# Designing a minibinder for Rsd/AlgQ

The target is the regulator of RNA polymerase sigma(70) subunit, Rsd/AlgQ, from Alcanivoracaceae.

Target sequence: MASSTSAALAQWQRIEALVQAWLDERQQLIVLLCTMQGLKGLSTPQPYDNPQPMHRQVQRFCQLLMDYISAGYFEVYRELVNEARHFHRENPALTRQIMQKLDSSTDAALAFNEDFEHPNQCLAQRKVLPQRISALMETLEERFALEDQLILSIHQQEPPRQQATH

Starting binder sequence: SRLTFDKLQLLATFYLRRRRRRAARASGSEAEMLDALIAAIREAGGDEDELEELFEEFEEDYGDDAVDILEELFDFLDELEDDDDDD

Folding the sequences together gives this model.
């Protein structure tokens, strides 16, 4: 009884740490994406306090984008669904719906990485890069909302002991 | 799910590269294992049967850690597809 409760708390804490580390990556991704959109950086008192070549910024963004997307599938989504099963909060219809809706933004992220990851391709396509960044931003906003929905529906702020009093 | 095998393989490669960068700061033996796994996935070249044989070999050599994440993702996606029978 006590060891079962302790194991549940340890699992919850592990998933909380996993999600927080992943959302920290998301925050870094958002900051870099906003920097590449350029308008706020150009309008600020520090218009280019880090004037790196464009292709280097895009390369860094692409790596972080692939890191974020892949970690979502291989670490976060699976662990959240396992948590829902463990605490009897499964909603397979909602999970399936969310996972299917992620597919289009995954495709958009992969296409962006394929088109812009290498400096020569990035420089060759620099004219369309602002349009592609804006489009990707909109797509990622939809993705983040779906991922937040999954997190909020499954992973409570409070430890699982409150769930076990059923 | 709508994930094709080609996309799953590509995402798996990006994920393993992410783990590899993190492992280089922590453990040389994990880094060697990840380098070998990335190379073997590339060698399988999209052949799912070869990839399954690879997972069995790596599990034997390195224990569950090397392949657990990939196998768990495949199982997770299969579980979601089974629920699509209603469609």
């Amino acid at each position: 009884m006590a060891s079962s409760t302790s194991a549940a708390l340890a699992q919850w804490q592990r998933i909380e740490a996993l999600v927080q580390a992943w959302l920290d990556e998301r925050q870094q991704l958002i900051v870099l994406l906003c920097t590449m959109q350029g308008l706020k950086g150009l309008s600020t008192p520090q218009p280019y306090d880090n004037p790196q070549p464009m292709h280097r910024q895009v390369q860094r963004f692409c790596q972080l984008l692939m890191d974020y997307i892949s970690a979502g599938y291989f670490e976060v989504y699976r662990e959240l669904v396992n948590e829902a099963r463990h605490f009897h909060r499964e909603n397979p219809a909602l999970t399936r719906q969310i996972m299917q809706k992620l597919d289009s933004s995954t495709d958009a992220a992969l296409a962006f990485n394929e088109d812009f990851e290498h400096p020569n391709q990035c420089l060759a396509q620099r004219k369309v890069l602002p349009q592609r960044i804006s489009a990707l931003m909109e797509t990622l906003e939809e993705r983040f909302a779906l991922e937040d929905q999954l997190i909020l529906s499954i992973h409570q702020q409070e430890p699982p002991r409150q769930q076990a009093t059923h | 799910s709508r994930l094709t095998f080609d996309k799953l393989q590509l995402l798996a490669t990006f994920y393993l590269r992410r783990r590899r960068r993190r492992a280089a700061r922590a453990s040389g033996s994990e880094a060697e294992m990840l380098d070998a796994l990335i190379a073997a996935i590339r060698e399988a070249g999209g052949d799912e049967d070869e990839l399954e044989e690879l997972f069995e070999e790596f599990e034997e050599d390195y224990g569950d850690d090397a392949v657990d994440i990939l196998e768990e993702l495949f199982d997770f996606l299969d579980e979601l597809e089974d629920d699509d029978d209603d469609d």

All structures and binding outcomes here are computed predictions, not laboratory measurements.

## The contact with target Arg78

Is predicted binding stronger or weaker with L70Q+E72T?

Neither; it is about equal, so the starting sequence remains the working design. On binder helix 4, Glu72 forms a salt bridge with target Arg78, whereas Thr72 hydrogen-bonds to that arginine and rests against target Phe74, perhaps an even trade. Position 70 has no lasting target contact either way.

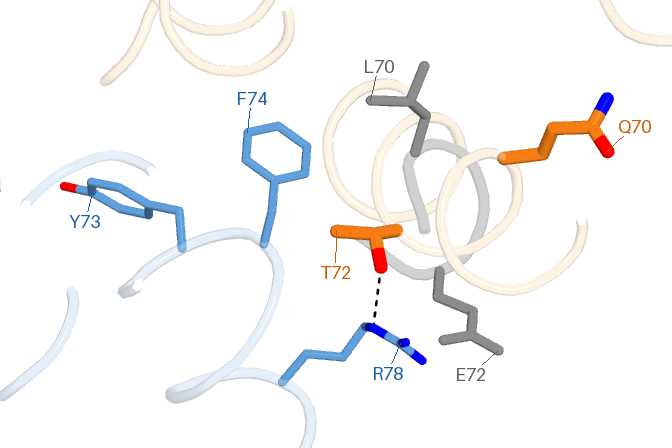
L70Q+E72T near target Tyr73, Phe74 and Arg78, with old side chains in gray, new ones in orange and target residues in blue. Each close-up shows one of several predicted models, with close polar atoms joined by dashes; the discussion ignores those that don't recur across predictions.

## Helix 1 and the ends of the binder

Would F14V+R18E make the binder better?

Probably not; predicted binding is far worse, and no reliable complex emerges. In the working design's helix 1, Phe14 lies against target Met66, and Arg18 pairs with target Glu25 and Glu75. Those acids would likely repel a glutamate, though the smaller valine may also cost packing.

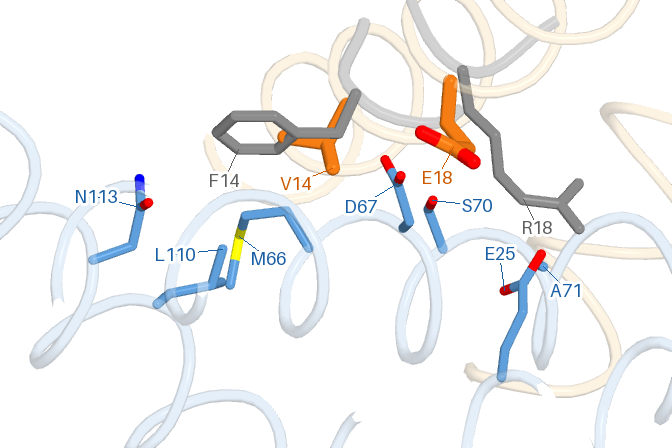
F14V+R18E overlaid on the earlier pose, near target Glu25, Met66 and Asp67.

Does predicted binding go down after R2S+D83E?

No, it stays level. Binder position 2, in a loop, only grazes target Asp103 as either residue. On helix 4, Glu83 gives up the salt bridge and backbone hydrogen bond that Asp83 makes with target Arg96, suggesting that these contribute little.

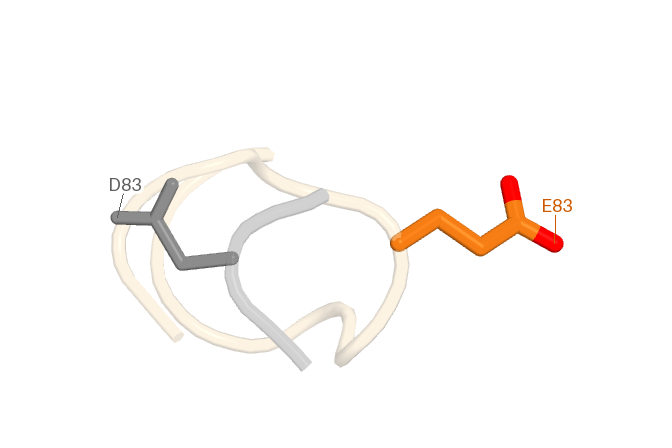
D83E, with the old binder overlaid on the new pose and no target residue near enough to draw.

What happens to binding with R18E+R21K?

It is predicted to get far weaker, and the candidate cannot be placed with confidence. Binder Arg21 normally touches target Gln63 and pairs with Asp67. Lysine preserves that charge, so suspicion falls on the charge reversal at position 18, although neither candidate carrying R18E isolates it.

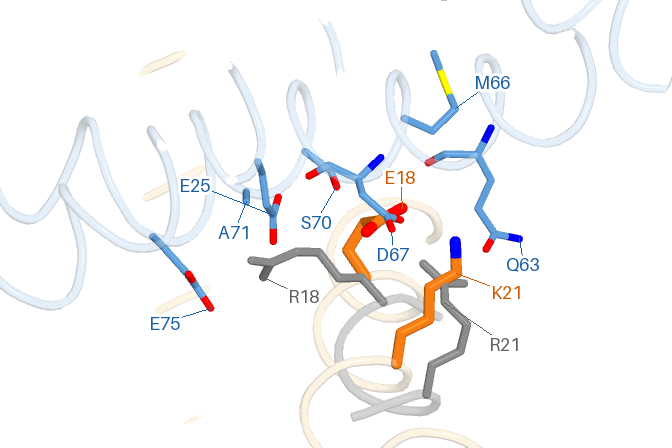
R18E+R21K overlaid on the earlier pose, near target Glu25, Gln63, Asp67 and Glu75.

## Around target Phe74 and Met66

Which word fits predicted binding with F5Y+E72K: stronger or weaker?

Stronger, and this candidate becomes the working design. Binder position 5 makes no steady contact before or after. Lys72 loses the salt bridge to target Arg78 but lies along Phe74, Glu75 and Arg78, while binder Asp75 takes over the pairing with that arginine. Removing Glu72 from beside target Glu79 may relieve repulsion, though lysine meets a like charge in Arg78 and neither mutation is tested alone.

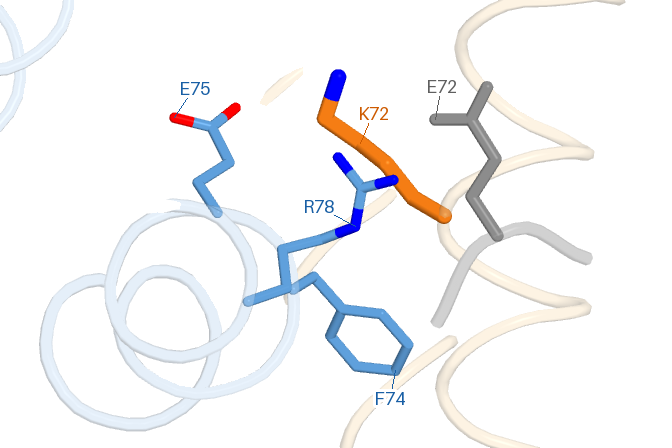
E72K near target Phe74, Glu75 and Arg78, with the old binder overlaid on the new pose.

Would L8A+R19K improve the binder?

Probably not; predicted binding looks unchanged, and the mutations are not kept. Neither Leu8 nor Arg19 on binder helix 1 steadily engages the target. Afterward, Ala8 merely brushes target Phe74 and Lys19 remains uninvolved, which may explain the tolerance.

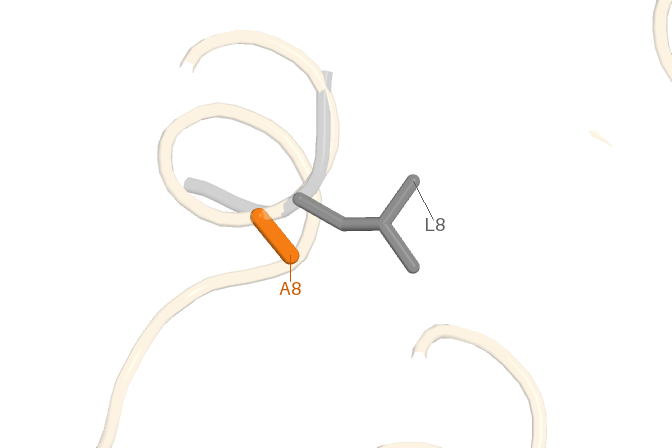
L8A, with no target residue close enough to show.

After L11M+F14L, does predicted binding drop?

No, it rises, and both mutations join the working design. Binder Met11 keeps leucine's contacts with target Tyr73 and Phe74 and reaches Leu110 in place of Thr106. Binder Leu14 still meets target Met66 but leaves Leu110, and binder Arg18 gains a hydrogen bond to the backbone of target Asp67. A flexible methionine beside a smaller neighbor may let helix 1 settle more snugly.

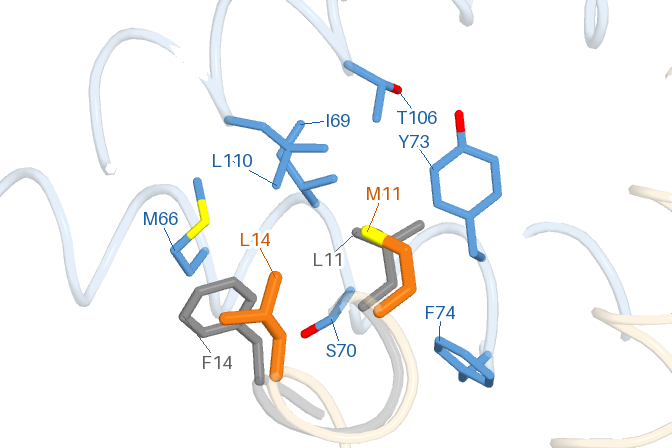
L11M+F14L among target Met66, Tyr73, Phe74, Thr106 and Leu110.

What does M11L+A12Y do to binding?

Predicted binding gets much weaker. Binder Leu11 switches back from target Leu110 to Thr106. Tyr12 presses on target Phe74, which Ala12 only skims, and binder Leu73 loses its contact with that ring. The bulky tyrosine may be displacing helix 4.

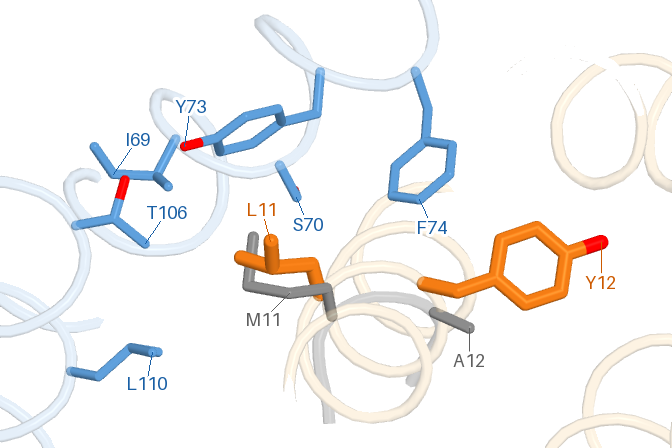
M11L+A12Y near target Tyr73, Phe74, Thr106 and Leu110.

Is the L14F+F76I candidate expected to bind more strongly or more weakly?

More weakly. Binder Phe14 regains target Leu110, but the hydrogen bond from binder Arg18 to the target backbone disappears. On helix 4, Phe76 touches both target Tyr73 and Phe74, whereas Ile76 reaches only Phe74. Either change could account for the decline.

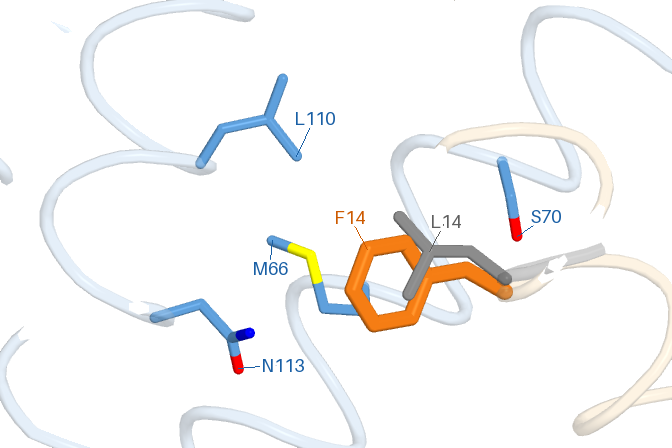
L14F near target Met66, Ser70, Leu110 and Asn113.

Would A12Y+L14F be an improvement?

Probably not; binding looks far worse in the prediction. Binder Tyr12 again settles on target Phe74, while binder Leu73 and Met11 both lose it. Phe14 keeps the contact with target Met66, but binder Arg18 loses its bond to the target backbone. Two added rings may be more than this face can accommodate.

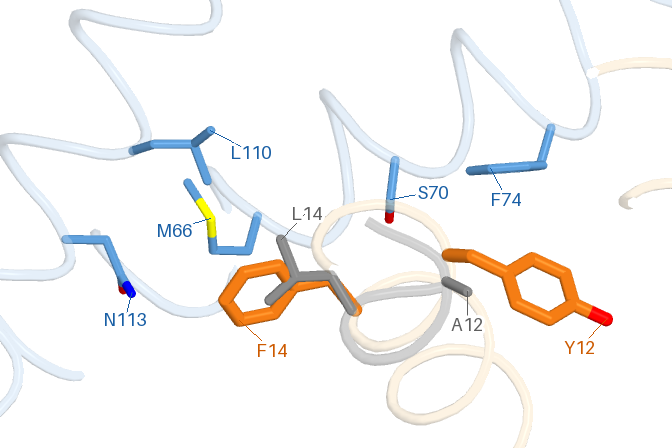
A12Y+L14F near target Met66, Phe74 and Leu110.

Does M11L+R19K lower predicted binding?

Yes, sharply. Binder Leu11 touches target Tyr73 and Thr106, without methionine's contacts to Phe74 and Leu110. Position 19 still has no steady partner, and R19K is tolerated alongside L8A, so losing methionine is the likelier cause. Its longer, unbranched chain seems to suit this hydrophobic patch.

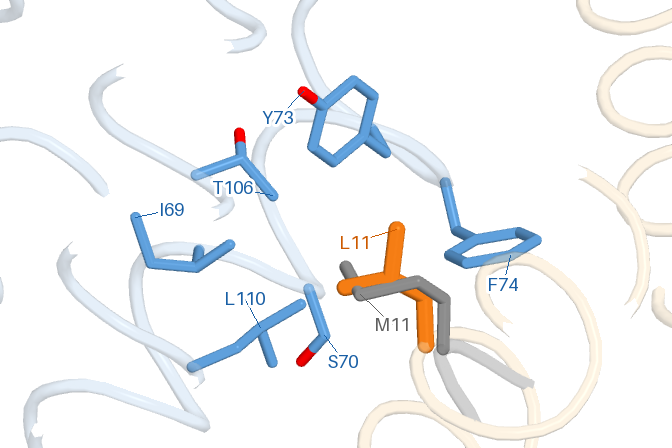
M11L among target Tyr73, Phe74, Thr106 and Leu110.

How does binding respond to L10R+A12Y?

It is predicted to weaken greatly. Binder Arg10 keeps leucine's contact with target Leu110 and adds a salt bridge to Glu114. Yet binder Leu73 once more loses target Phe74 as Tyr12 arrives. That recurring pattern points to crowding by tyrosine, leaving the effect of Arg10 uncertain.

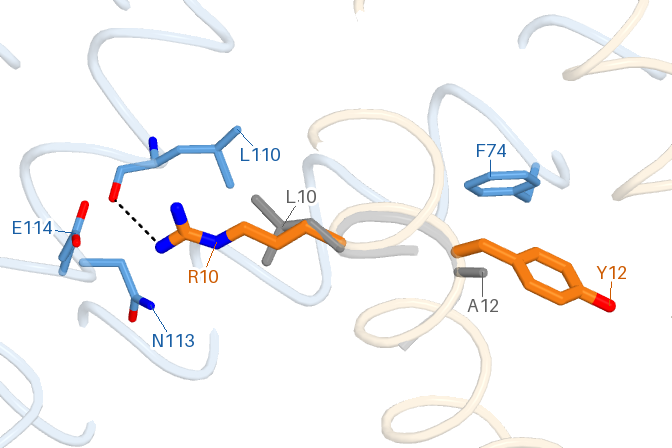
L10R+A12Y near target Phe74, Leu110 and Glu114.

Stronger or weaker: what is the prediction for M11G+E71D?

Far weaker, with no dependable binding arrangement. Glycine removes the side chain spanning target Tyr73, Phe74 and Leu110, and it also tends to destabilize helices. Binder Glu71 has only a glancing contact with target Arg78, so shortening it probably matters less.

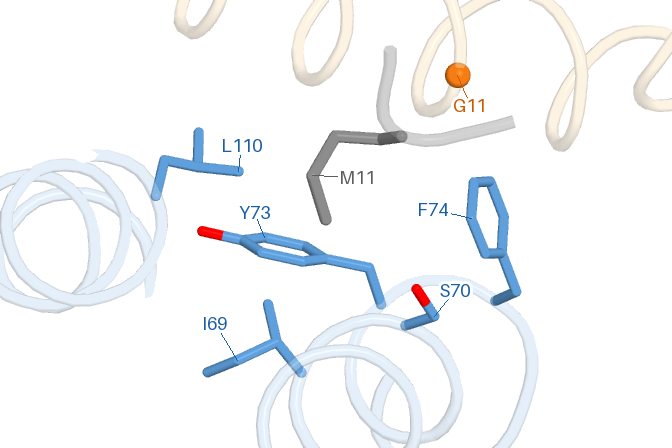
M11G near target Tyr73, Phe74 and Leu110.

## Charged and polar contacts on helices 1 and 4

Would R18L+K72N help the binder?

Probably not; predicted binding is much poorer, and its position on the target becomes uncertain. Leucine cannot reproduce binder Arg18's salt bridge to target Glu25 or its hydrogen bond to the Asp67 backbone. That loss is a plausible cause, though replacing binder Lys72, which lies along target Arg78, may contribute.

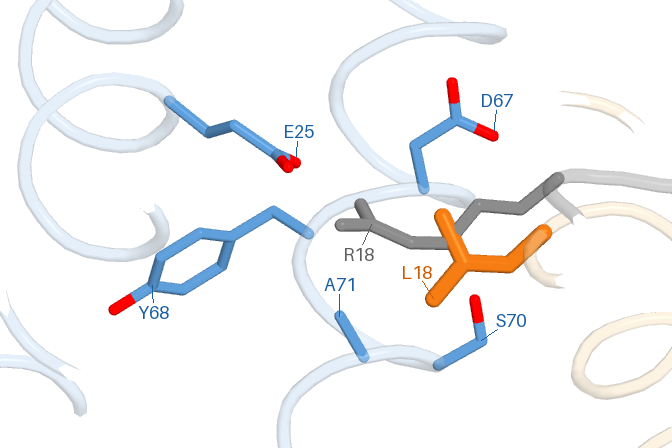
R18L overlaid on the earlier pose, near target Glu25, Asp67 and Ala71.

Is binding expected to fall after K7H+L73M?

Yes, by a lot. Binder Lys7 forms a salt bridge with target Asp107, which the shorter, mostly neutral histidine hardly reaches. Binder Met73 retains leucine's contact with target Phe74, but nearby binder Phe76 loses target Tyr73. Both the missing charge and the altered packing may matter.

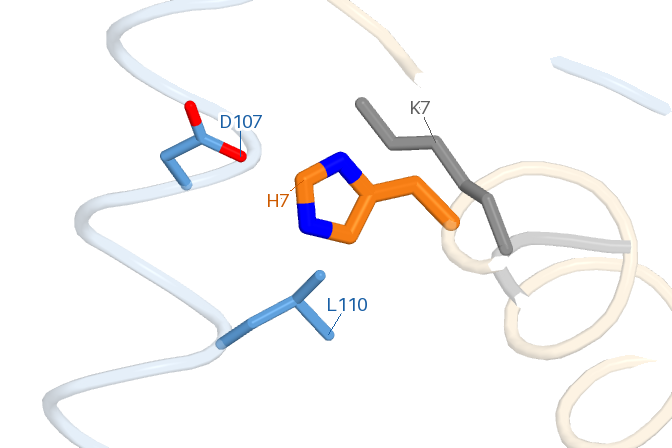
K7H beside target Asp107 and Leu110.

What happens if the binder carries L14Y+K72A?

Predicted binding gets weaker. Binder Tyr14 stays on target Met66 and adds a hydrogen bond to Asn113, while Ala72 touches target Phe74 and Arg78 without lysine's like charge. These apparent gains do not explain the result, but binder Arg18 loses its bond to the target backbone, as in the candidates that restore Phe14.

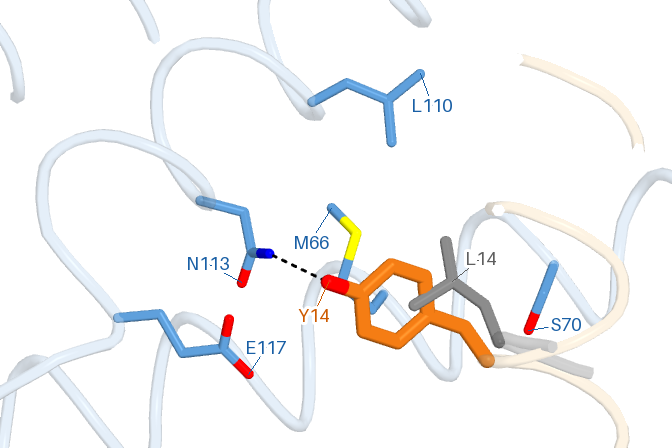
L14Y near target Met66, Leu110 and Asn113.

Does K72Y+D83L give stronger or weaker predicted binding?

Much weaker. Binder Tyr72 still lies against target Arg78, and Leu83 exchanges aspartate's proximity to target Asp103 for contacts with Arg96 and Met99. Two like-charge pairings thus vanish. Binder Arg18 again loses its bond to the target backbone, but the contacts do not clearly account for so large a drop.

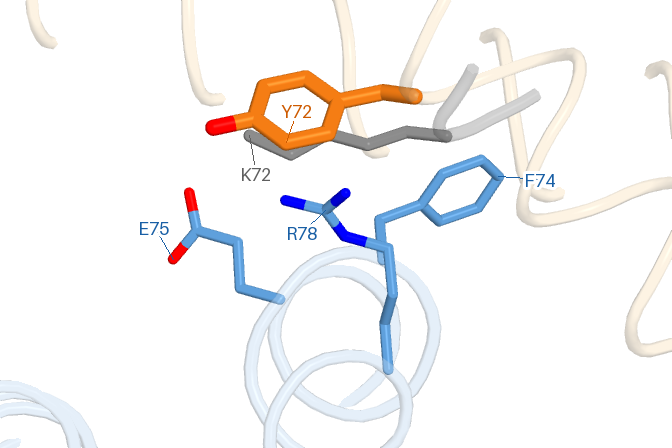
K72Y near target Phe74, Glu75 and Arg78.

Would Y15L+R21T make a better binder?

Probably not; predicted binding is far worse, with no convincing fit to the target. Binder Tyr15 rests on target Phe74 and hydrogen-bonds to Glu75, while binder Arg21 pairs with target Asp67. Leucine lacks the ring and hydroxyl, and threonine the charge and reach, so either loss could be responsible.

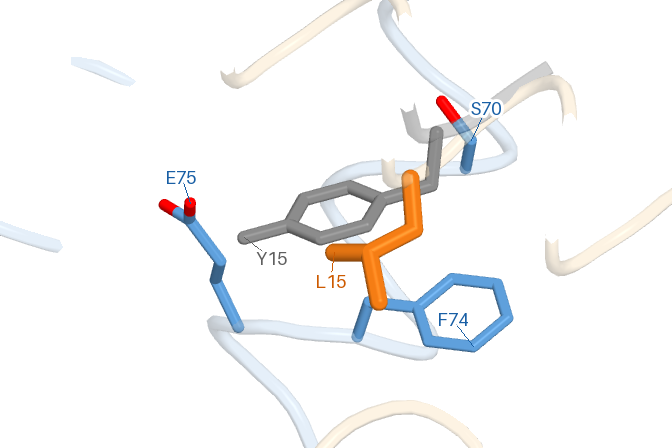
Y15L overlaid on the earlier pose, near target Ser70, Phe74 and Glu75.

## The whole interface

The best design carries F5Y+L11M+F14L+E72K. It has a confidently modelled interface and is predicted to bind far better than the starting binder.

Final sequence: SRLTYDKLQLMATLYLRRRRRRAARASGSEAEMLDALIAAIREAGGDEDELEELFEEFEEDYGDDAVDILEKLFDFLDELEDDDDDD

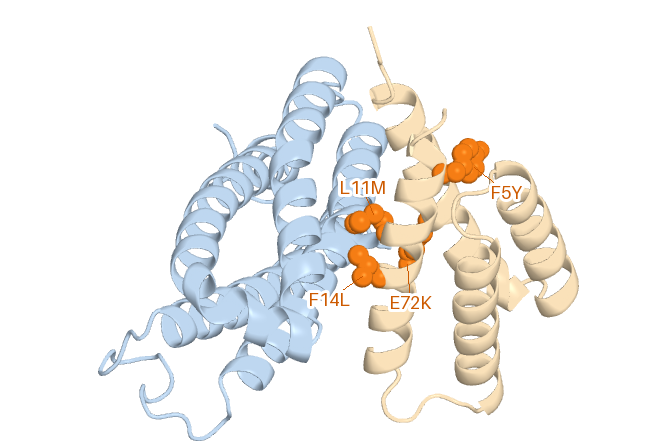
The final complex, with the target in pale blue, the binder in pale orange and side chains that differ from the start as orange spheres.

What does this target want from a binder?

The predictions favor closely fitted hydrophobic side chains over target Met66, Tyr73, Phe74 and Leu110. On binder helix 1, that means flexible Met11, modestly sized Leu14 and small Ala12, with Leu10 alongside. Helix 4 adds Leu73 and Phe76 against the target's aromatic rings.

Around that core, they favor long, positive side chains facing the target's acids: binder Lys7 for Asp107, Arg18 and Arg22 for Glu25, and Arg21 for Asp67. Binder Tyr15 supplies a hydrogen bond to target Glu75, and the preferred arrangement at target Arg78 has binder Lys72 beside it and Asp75 providing the salt bridge. Since the mutations come in pairs, these individual preferences are inferences.

The predictions argue against an acid or leucine at binder position 18, leucine or glycine at 11, and aromatic rings at 12 or 14. They also suggest that an added salt bridge or hydrogen bond is no assurance of improvement when the packing around target Phe74 or the contacts of binder Arg18 are disturbed.